Reading an antibody interface on a Pseudomonas recombinase

A lone tryptophan, set in a strand just after a glycine, marks the site this antibody Fv faces. The target is a Pseudomonas protein containing a resolvase/invertase-type recombinase catalytic domain. Every structure and outcome here is computed, with no experiment behind it.

The target sequence is: MATYAYSLIGKNPDNNYCQVCDIGKPDQAFVEKGSYGSVPVLKRPKFLEALKVLRKGDTFTISSLSVLSIDPEPRPGEMLATLRTLQATGAYVVFVQEGWALSSSLGKQFLLTLRALAQLENTVRRIRL

The starting design is: VH: QVQLQESGPGLVKPSETLSLTCTVSGFDLDDGLWHWVRQAPGKGLEWLGVIYGNGNTNYNTPFTSRLTISVDTSKNQFSLKLSSVTAADTAVYYCARYFFNIFPHWGQGTLVTVSS VL: EIVLTQSPDFQSVTPKEKVTITCRASQSVSSYLHWYQQKPDQSPKLLIKHASESASGIPSRFSGSGSGTDFTLTINSLEAEDAATYYCQQSYYSTLTFGQGTKLEIK

Folding the sequences together gives this model.
Amino acid sequence: MATYAYSLIGKNPDNNYCQVCDIGKPDQAFVEKGSYGSVPVLKRPKFLEALKVLRKGDTFTISSLSVLSIDPEPRPGEMLATLRTLQATGAYVVFVQEGWALSSSLGKQFLLTLRALAQLENTVRRIRL
Amino acid sequence: QVQLQESGPGLVKPSETLSLTCTVSGFDLDDGLWHWVRQAPGKGLEWLGVIYGNGNTNYNTPFTSRLTISVDTSKNQFSLKLSSVTAADTAVYYCARYFFNIFPHWGQGTLVTVSS
Amino acid sequence: EIVLTQSPDFQSVTPKEKVTITCRASQSVSSYLHWYQQKPDQSPKLLIKHASESASGIPSRFSGSGSGTDFTLTINSLEAEDAATYYCQQSYYSTLTFGQGTKLEIK
């Protein structure tokens, strides 16, 4: 069972450190350049590299939910797709700053909230177009 | 309501293994990161390590050779073993939950004395 | 490893006075610096999170400030019940560390 880490180093000078690279001494850390923050997560090169190696029973530590958001503003539907893709790997996914796992009851509630927000977003778009 | 409770022997002989268990109620172990912190008498707080709900661990560097943290999800418990103890390991041992960068929940602490 | 150095180590204080406790980090911790209060024979209690945000139920006389390497906990108009040891803690680096503590006593 392997341990992997993912982070995105932002533009803020105080975010120069890959916090998750030190946690558990991961077998491999995937560090995205902050310029990829405006790119959908499922299109980011380091995130795609991580998906290729993740197996059921592995641990995937992500520095924060915030690194899975898309600039300039988060998209609930895109975050939901990212999290469902991570679930499908069977890896144990942990958000270090938030302090919970995707498989937890908090993770399940978060996914339900994202689903509702994504449905609302789609409904509003259809009505107002 | 969240509660953490440490349990285990309060007295351990030098060179033996210190063993403690933290029982968690109000949360599943996946709903947090679970830590051990200790405090020698009259001294400050010292972080020992963390365990995730799946059993993965990270230990503070001085303890990597002696410390084992483990989890029992069926009992919603996590445990600490510290081998080859000396008088320097006499401390109050706390279990604590890490959530959003802070420790909002602590056990009451248990004193473990290392003495012949 | 990141070291947190508190000042002073110990202070004896008269009730109603303003108390200032500092925490200096050996490297920037951004705003990921938190303050705890520990009374004798009790577990630590969160006071201030993320440098300046009060925890739930904490009296308004407690405030925090700072970012980067220099942080301050302020107690405006000290009460007798505030006699305790105060710790800063950083969560910016994965190896979590605490300051050495500042003990406040009432004169």

Numbering runs sequentially along each chain, and antibody residues are marked heavy or light. At the start, heavy CDR1 lies along target Gly99 to Ser105, heavy CDR2 meets target Thr59 and Tyr92, and heavy Phe99 rests against the tryptophan, Trp100. Each change is made on the best design so far and compared with it.

Is it correct that heavy F103L outperforms the starting design in predicted binding? It is. Neither side chain at this CDR3 position holds a lasting target contact, so the benefit is probably indirect. Elsewhere, heavy Asp30 gains a hydrogen bond to target Ser103, heavy Tyr52 meets target Ile23, and heavy Tyr98 settles against target Gly99. The change is kept.

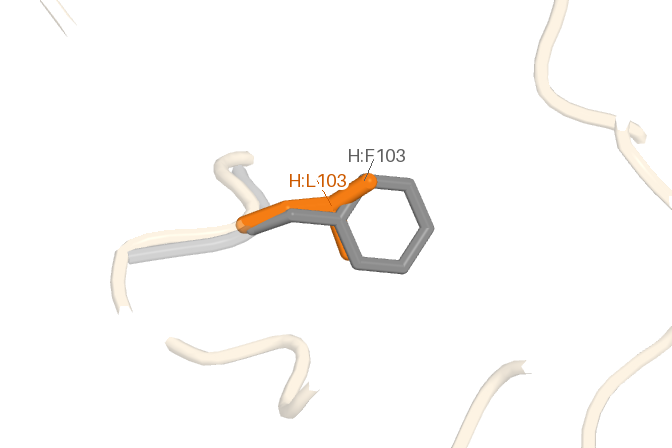
Heavy F103L, with the old side chain gray and the new one orange; target residues, otherwise blue, are too distant to appear. In every panel, a dashed line is a polar contact in that particular model; the text goes by what most predictions agree on, which may be fewer bonds.

Up, down or flat: where does light Y93R send predicted binding? Flat. The CDR3 tyrosine has no steady partner, and arginine only grazes target Gln19, while light Ser30 loses its hydrogen bond to target Asp14. The tyrosine stays.

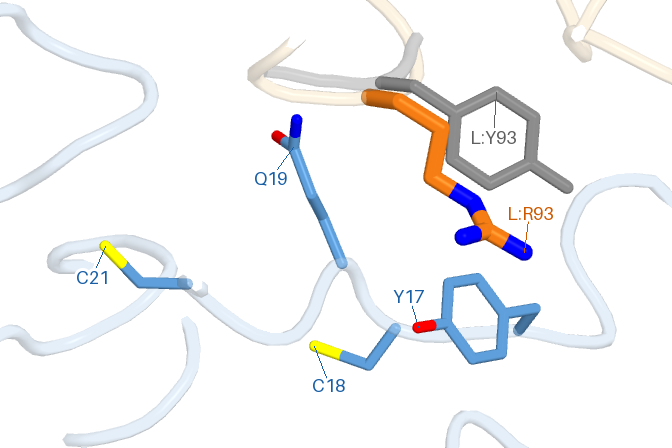
Light Y93R with target Tyr17, Cys18, Gln19 and Cys21.

If the antibody carries heavy L33I, does its modelled binding get stronger? No, it weakens sharply. Leucine in this CDR1 position lies against target Gly99; with isoleucine, the complex cannot be placed reliably, leaving no contacts to compare. Branching nearer the backbone may spoil a close fit, but that is a guess. Leucine remains.

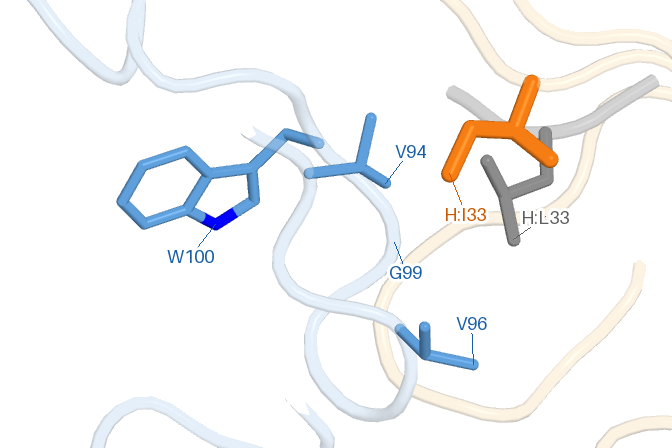
Heavy L33I with target Val94, Val96, Gly99 and Trp100.

Does heavy Y98W gain or lose predicted affinity? Neither; it is about unchanged. The CDR3 tyrosine rests on target Gly99, whereas tryptophan hydrogen-bonds to the backbone of target Val96. With contacts both gained and lost elsewhere, this looks like an even trade between aromatic rings, and it is not adopted.

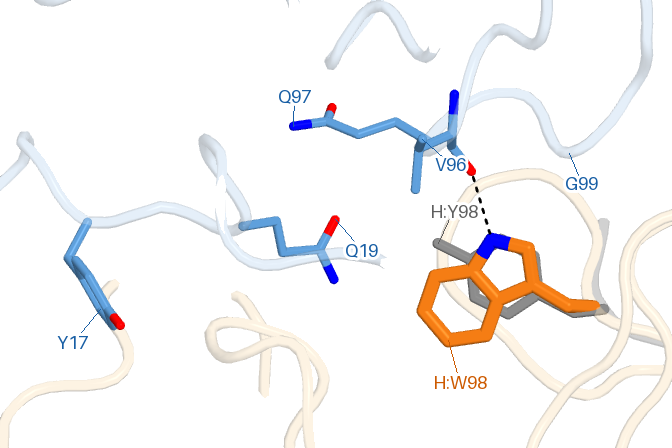
Heavy Y98W with target Tyr17, Val96, Gln97 and Gly99.

Is predicted binding preserved with heavy D30I? No, it is greatly reduced. This CDR1 aspartate hydrogen-bonds to target Tyr92 and Ser103, nestles against Ser104, and pairs backbones with Ala101. Isoleucine offers only a bond from its backbone to Tyr92. Heavy Asp31 takes over the Ala101 pairing but releases target Ser105, and heavy Gly32 loses target Gly99, suggesting that the loop slips along the strand. The change is dropped.

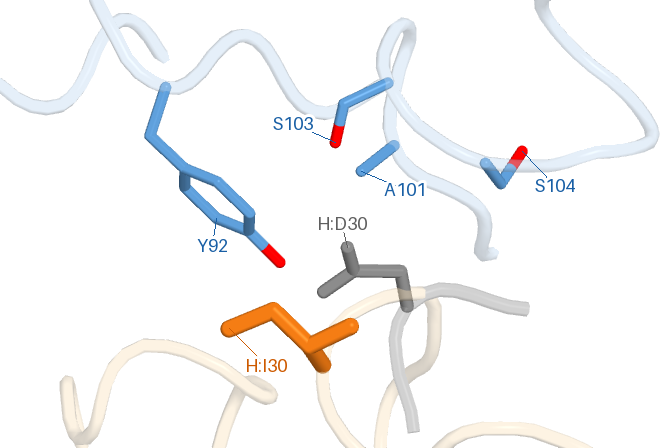
Heavy D30I with target Tyr92, Ala101, Ser103 and Ser104.

Does light S30G raise, lower or preserve computed binding? It preserves it. The CDR1 serine's hydrogen bond to target Asp14 gives way to a faint touch, while the backbone of light Ser94 gains a bond to target Asp22. The lost bond seems dispensable or compensated, and the best design so far stands.

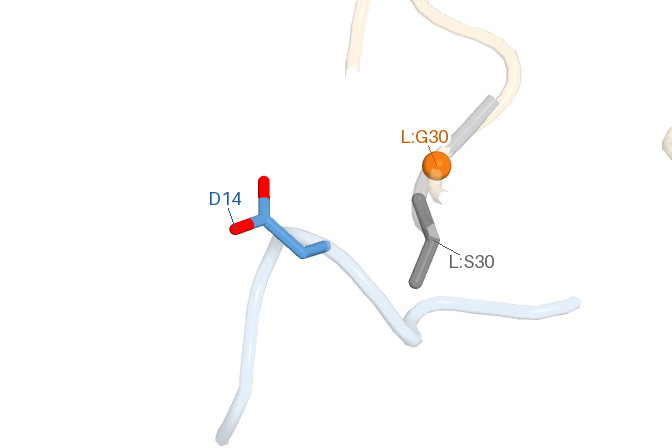
Light S30G with target Asp14.

Is it fair to say that heavy D30L beats the best design so far in predicted binding? No, it underperforms. Leucine merely brushes target Tyr92, giving up the aspartate's hydrogen bonds, and heavy Gly32 again parts from target Gly99. A greasy side chain appears ill suited to this patch of hydroxyl groups, so aspartate stays.

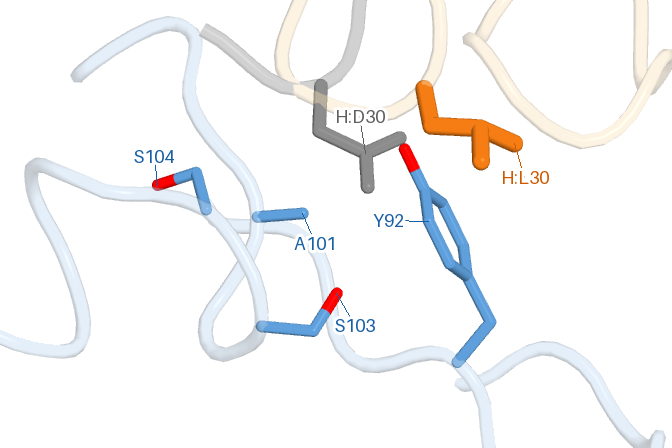
Heavy D30L with target Tyr92, Ala101, Ser103 and Ser104.

Is modelled binding up, down or flat with heavy F100S? Flat. The CDR3 phenylalanine leans on target Glu98 and shares a backbone hydrogen bond with it. Serine loses the ring contact but keeps the bond, which may be the part that matters. The change is not carried forward.

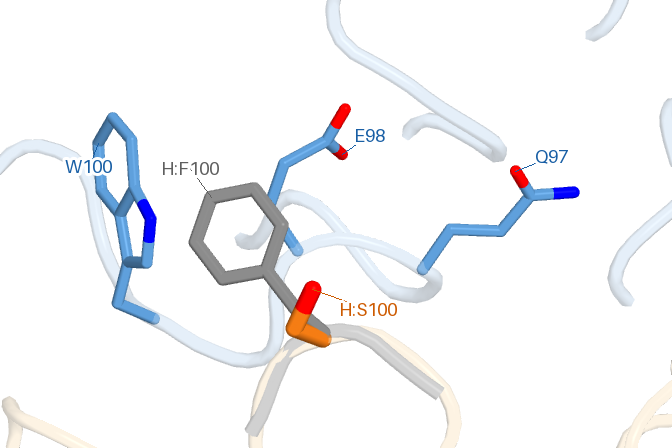
Heavy F100S with target Gln97, Glu98 and Trp100.

With heavy Y52L, is binding expected to get stronger? Yes, it is. The CDR2 tyrosine touches target Ile23, Thr61 and Val94, and leucine keeps the two hydrophobic partners, Ile23 and Val94. Heavy Thr57 now pairs backbones with target Gly24, which heavy Asn58 stops touching, and light Tyr92 bonds to the backbone of target Asn16. A smaller nonpolar side chain may let the loop seat better. This becomes the best design so far.

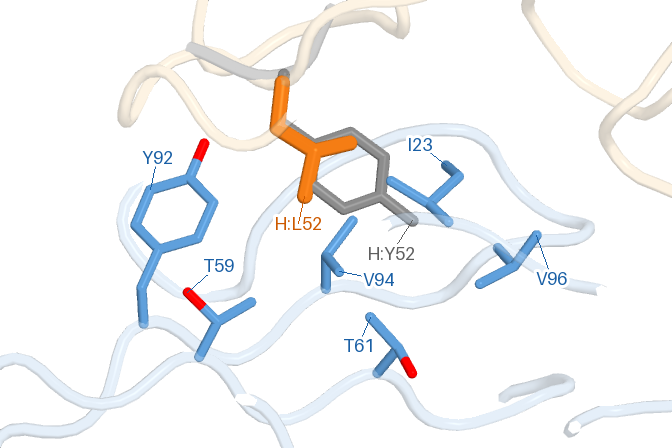
Heavy Y52L with target Ile23, Thr61, Tyr92 and Val94.

On this new background, does heavy D30L gain or lose predicted affinity? It loses affinity. The aspartate's network with target Tyr92, Ala101, Ser103 and Ser104 shrinks to a bond from the leucine backbone to Tyr92. The improvement in CDR2 apparently does not relieve the need for that network, and aspartate is retained.

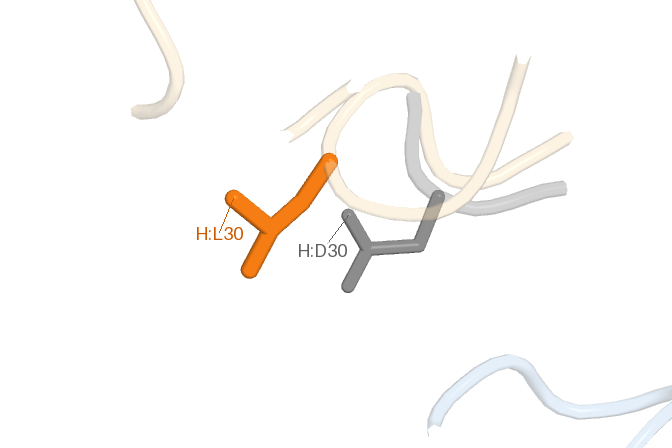
Heavy D30L, with the old antibody laid onto the new pose and no target residue near enough to draw.

Does computed binding hold up with heavy N56P? It holds and improves. The CDR2 asparagine hydrogen-bonds to target Thr3 and Thr59, while proline simply sits against Thr59, and light Tyr32 loses touch with target Gln97. These contacts do not explain the gain; proline may stiffen the loop in a useful shape. The change is carried forward.

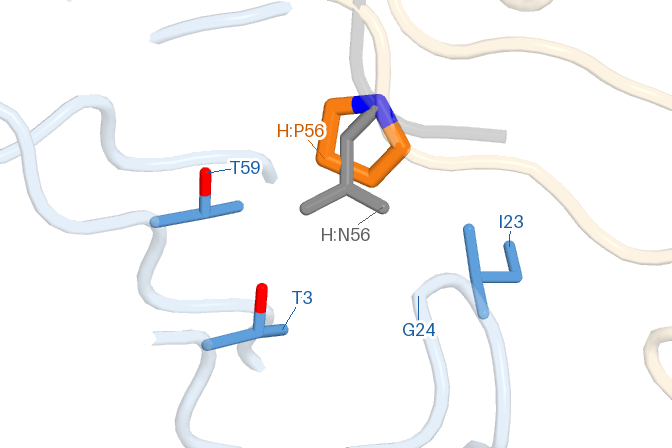
Heavy N56P with target Thr3, Ile23, Gly24 and Thr59.

Does heavy Y98E raise, lower or preserve predicted binding? It lowers it steeply. In the best design so far, this tyrosine hydrogen-bonds to target Tyr17 and the backbone of Gln97 while covering Gly99. Glutamate only skims target Val96 and Gly99, probably leaving a poorly partnered charge where the ring was. The change is discarded.

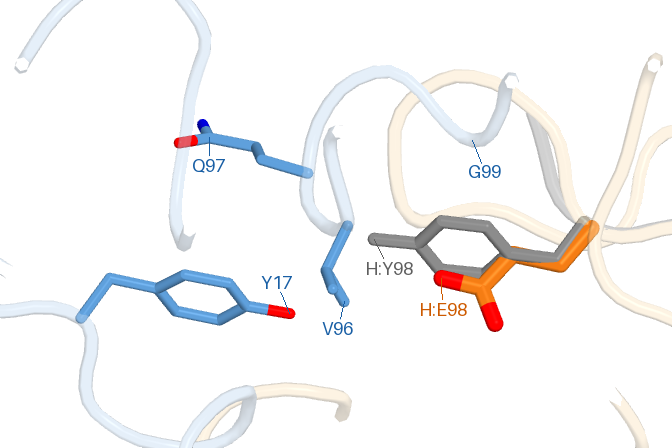
Heavy Y98E with target Tyr17, Val96, Gln97 and Gly99.

Is it true that heavy F100N outperforms the best design so far in modelled binding? No, the two are on par. Like serine, asparagine keeps the backbone bond to target Glu98 without the ring's contact, and the backbone of light Tyr92 picks up a bond to target Gln19. Phenylalanine stays, though its ring again seems optional.

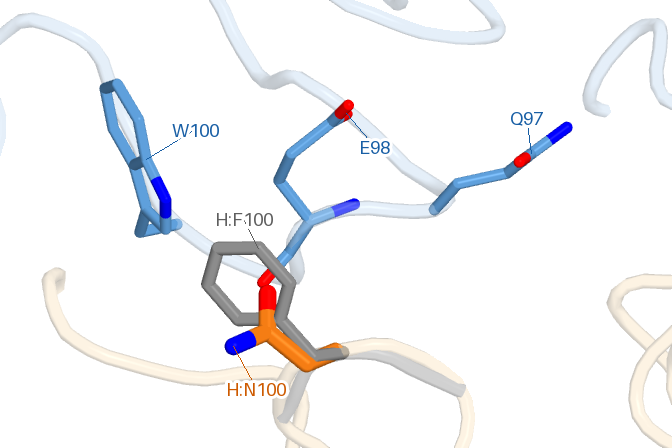
Heavy F100N with target Gln97, Glu98 and Trp100.

Up, down or flat: what does heavy Y98K do to predicted binding? It goes down. Lysine loses the tyrosine's bonds to target Tyr17 and Gln97 and scarcely reaches Gly99. Since either charge does harm while tryptophan is tolerated, the position likely needs a broad aromatic side chain. Tyrosine is kept.

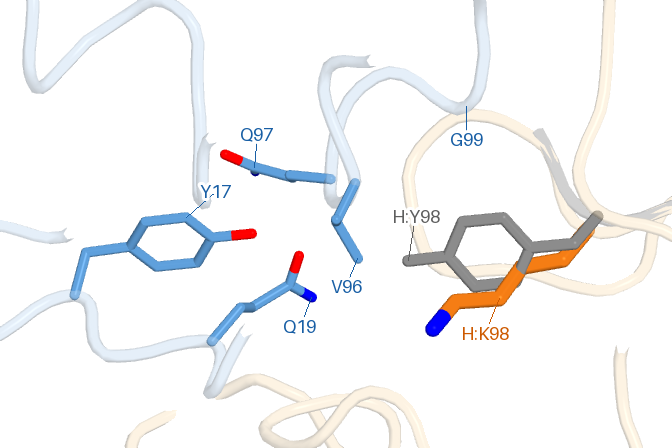
Heavy Y98K with target Tyr17, Gln19, Gln97 and Gly99.

The best design overall combines heavy F103L, Y52L and N56P. It is predicted to bind far better than the start, with a confidently modelled interface.

Its sequence is: VH: QVQLQESGPGLVKPSETLSLTCTVSGFDLDDGLWHWVRQAPGKGLEWLGVILGNGPTNYNTPFTSRLTISVDTSKNQFSLKLSSVTAADTAVYYCARYFFNILPHWGQGTLVTVSS VL: EIVLTQSPDFQSVTPKEKVTITCRASQSVSSYLHWYQQKPDQSPKLLIKHASESASGIPSRFSGSGSGTDFTLTINSLEAEDAATYYCQQSYYSTLTFGQGTKLEIK

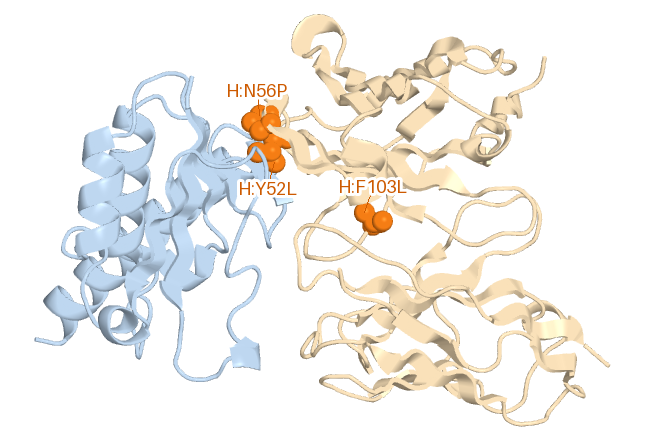
The whole final complex, with the target pale blue, the antibody pale orange and the changed side chains as orange spheres.

What does this target want from a binder? The predictions favor a heavy CDR1 paired backbone to backbone with target Gly99 and Ala101, with heavy Asp30 bonding to target Tyr92 and Ser103 and heavy Leu33 against Gly99. In heavy CDR3, they favor an aromatic hydrogen-bond donor at position 98 and leucine over phenylalanine at 103. Heavy Phe99 covers target Trp100 and Leu106, and heavy Asp31 bonds to target Ser104 and Ser105, though neither is tested by a change. In heavy CDR2, they favor a compact hydrophobic residue at 52 against target Ile23 and Val94, and proline at 56 against target Thr59.

Heavy position 100 and light positions 30 and 93 tolerate the changes tried. The predictions argue against isoleucine or leucine at heavy 30, isoleucine at heavy 33, and a charge of either sign at heavy 98.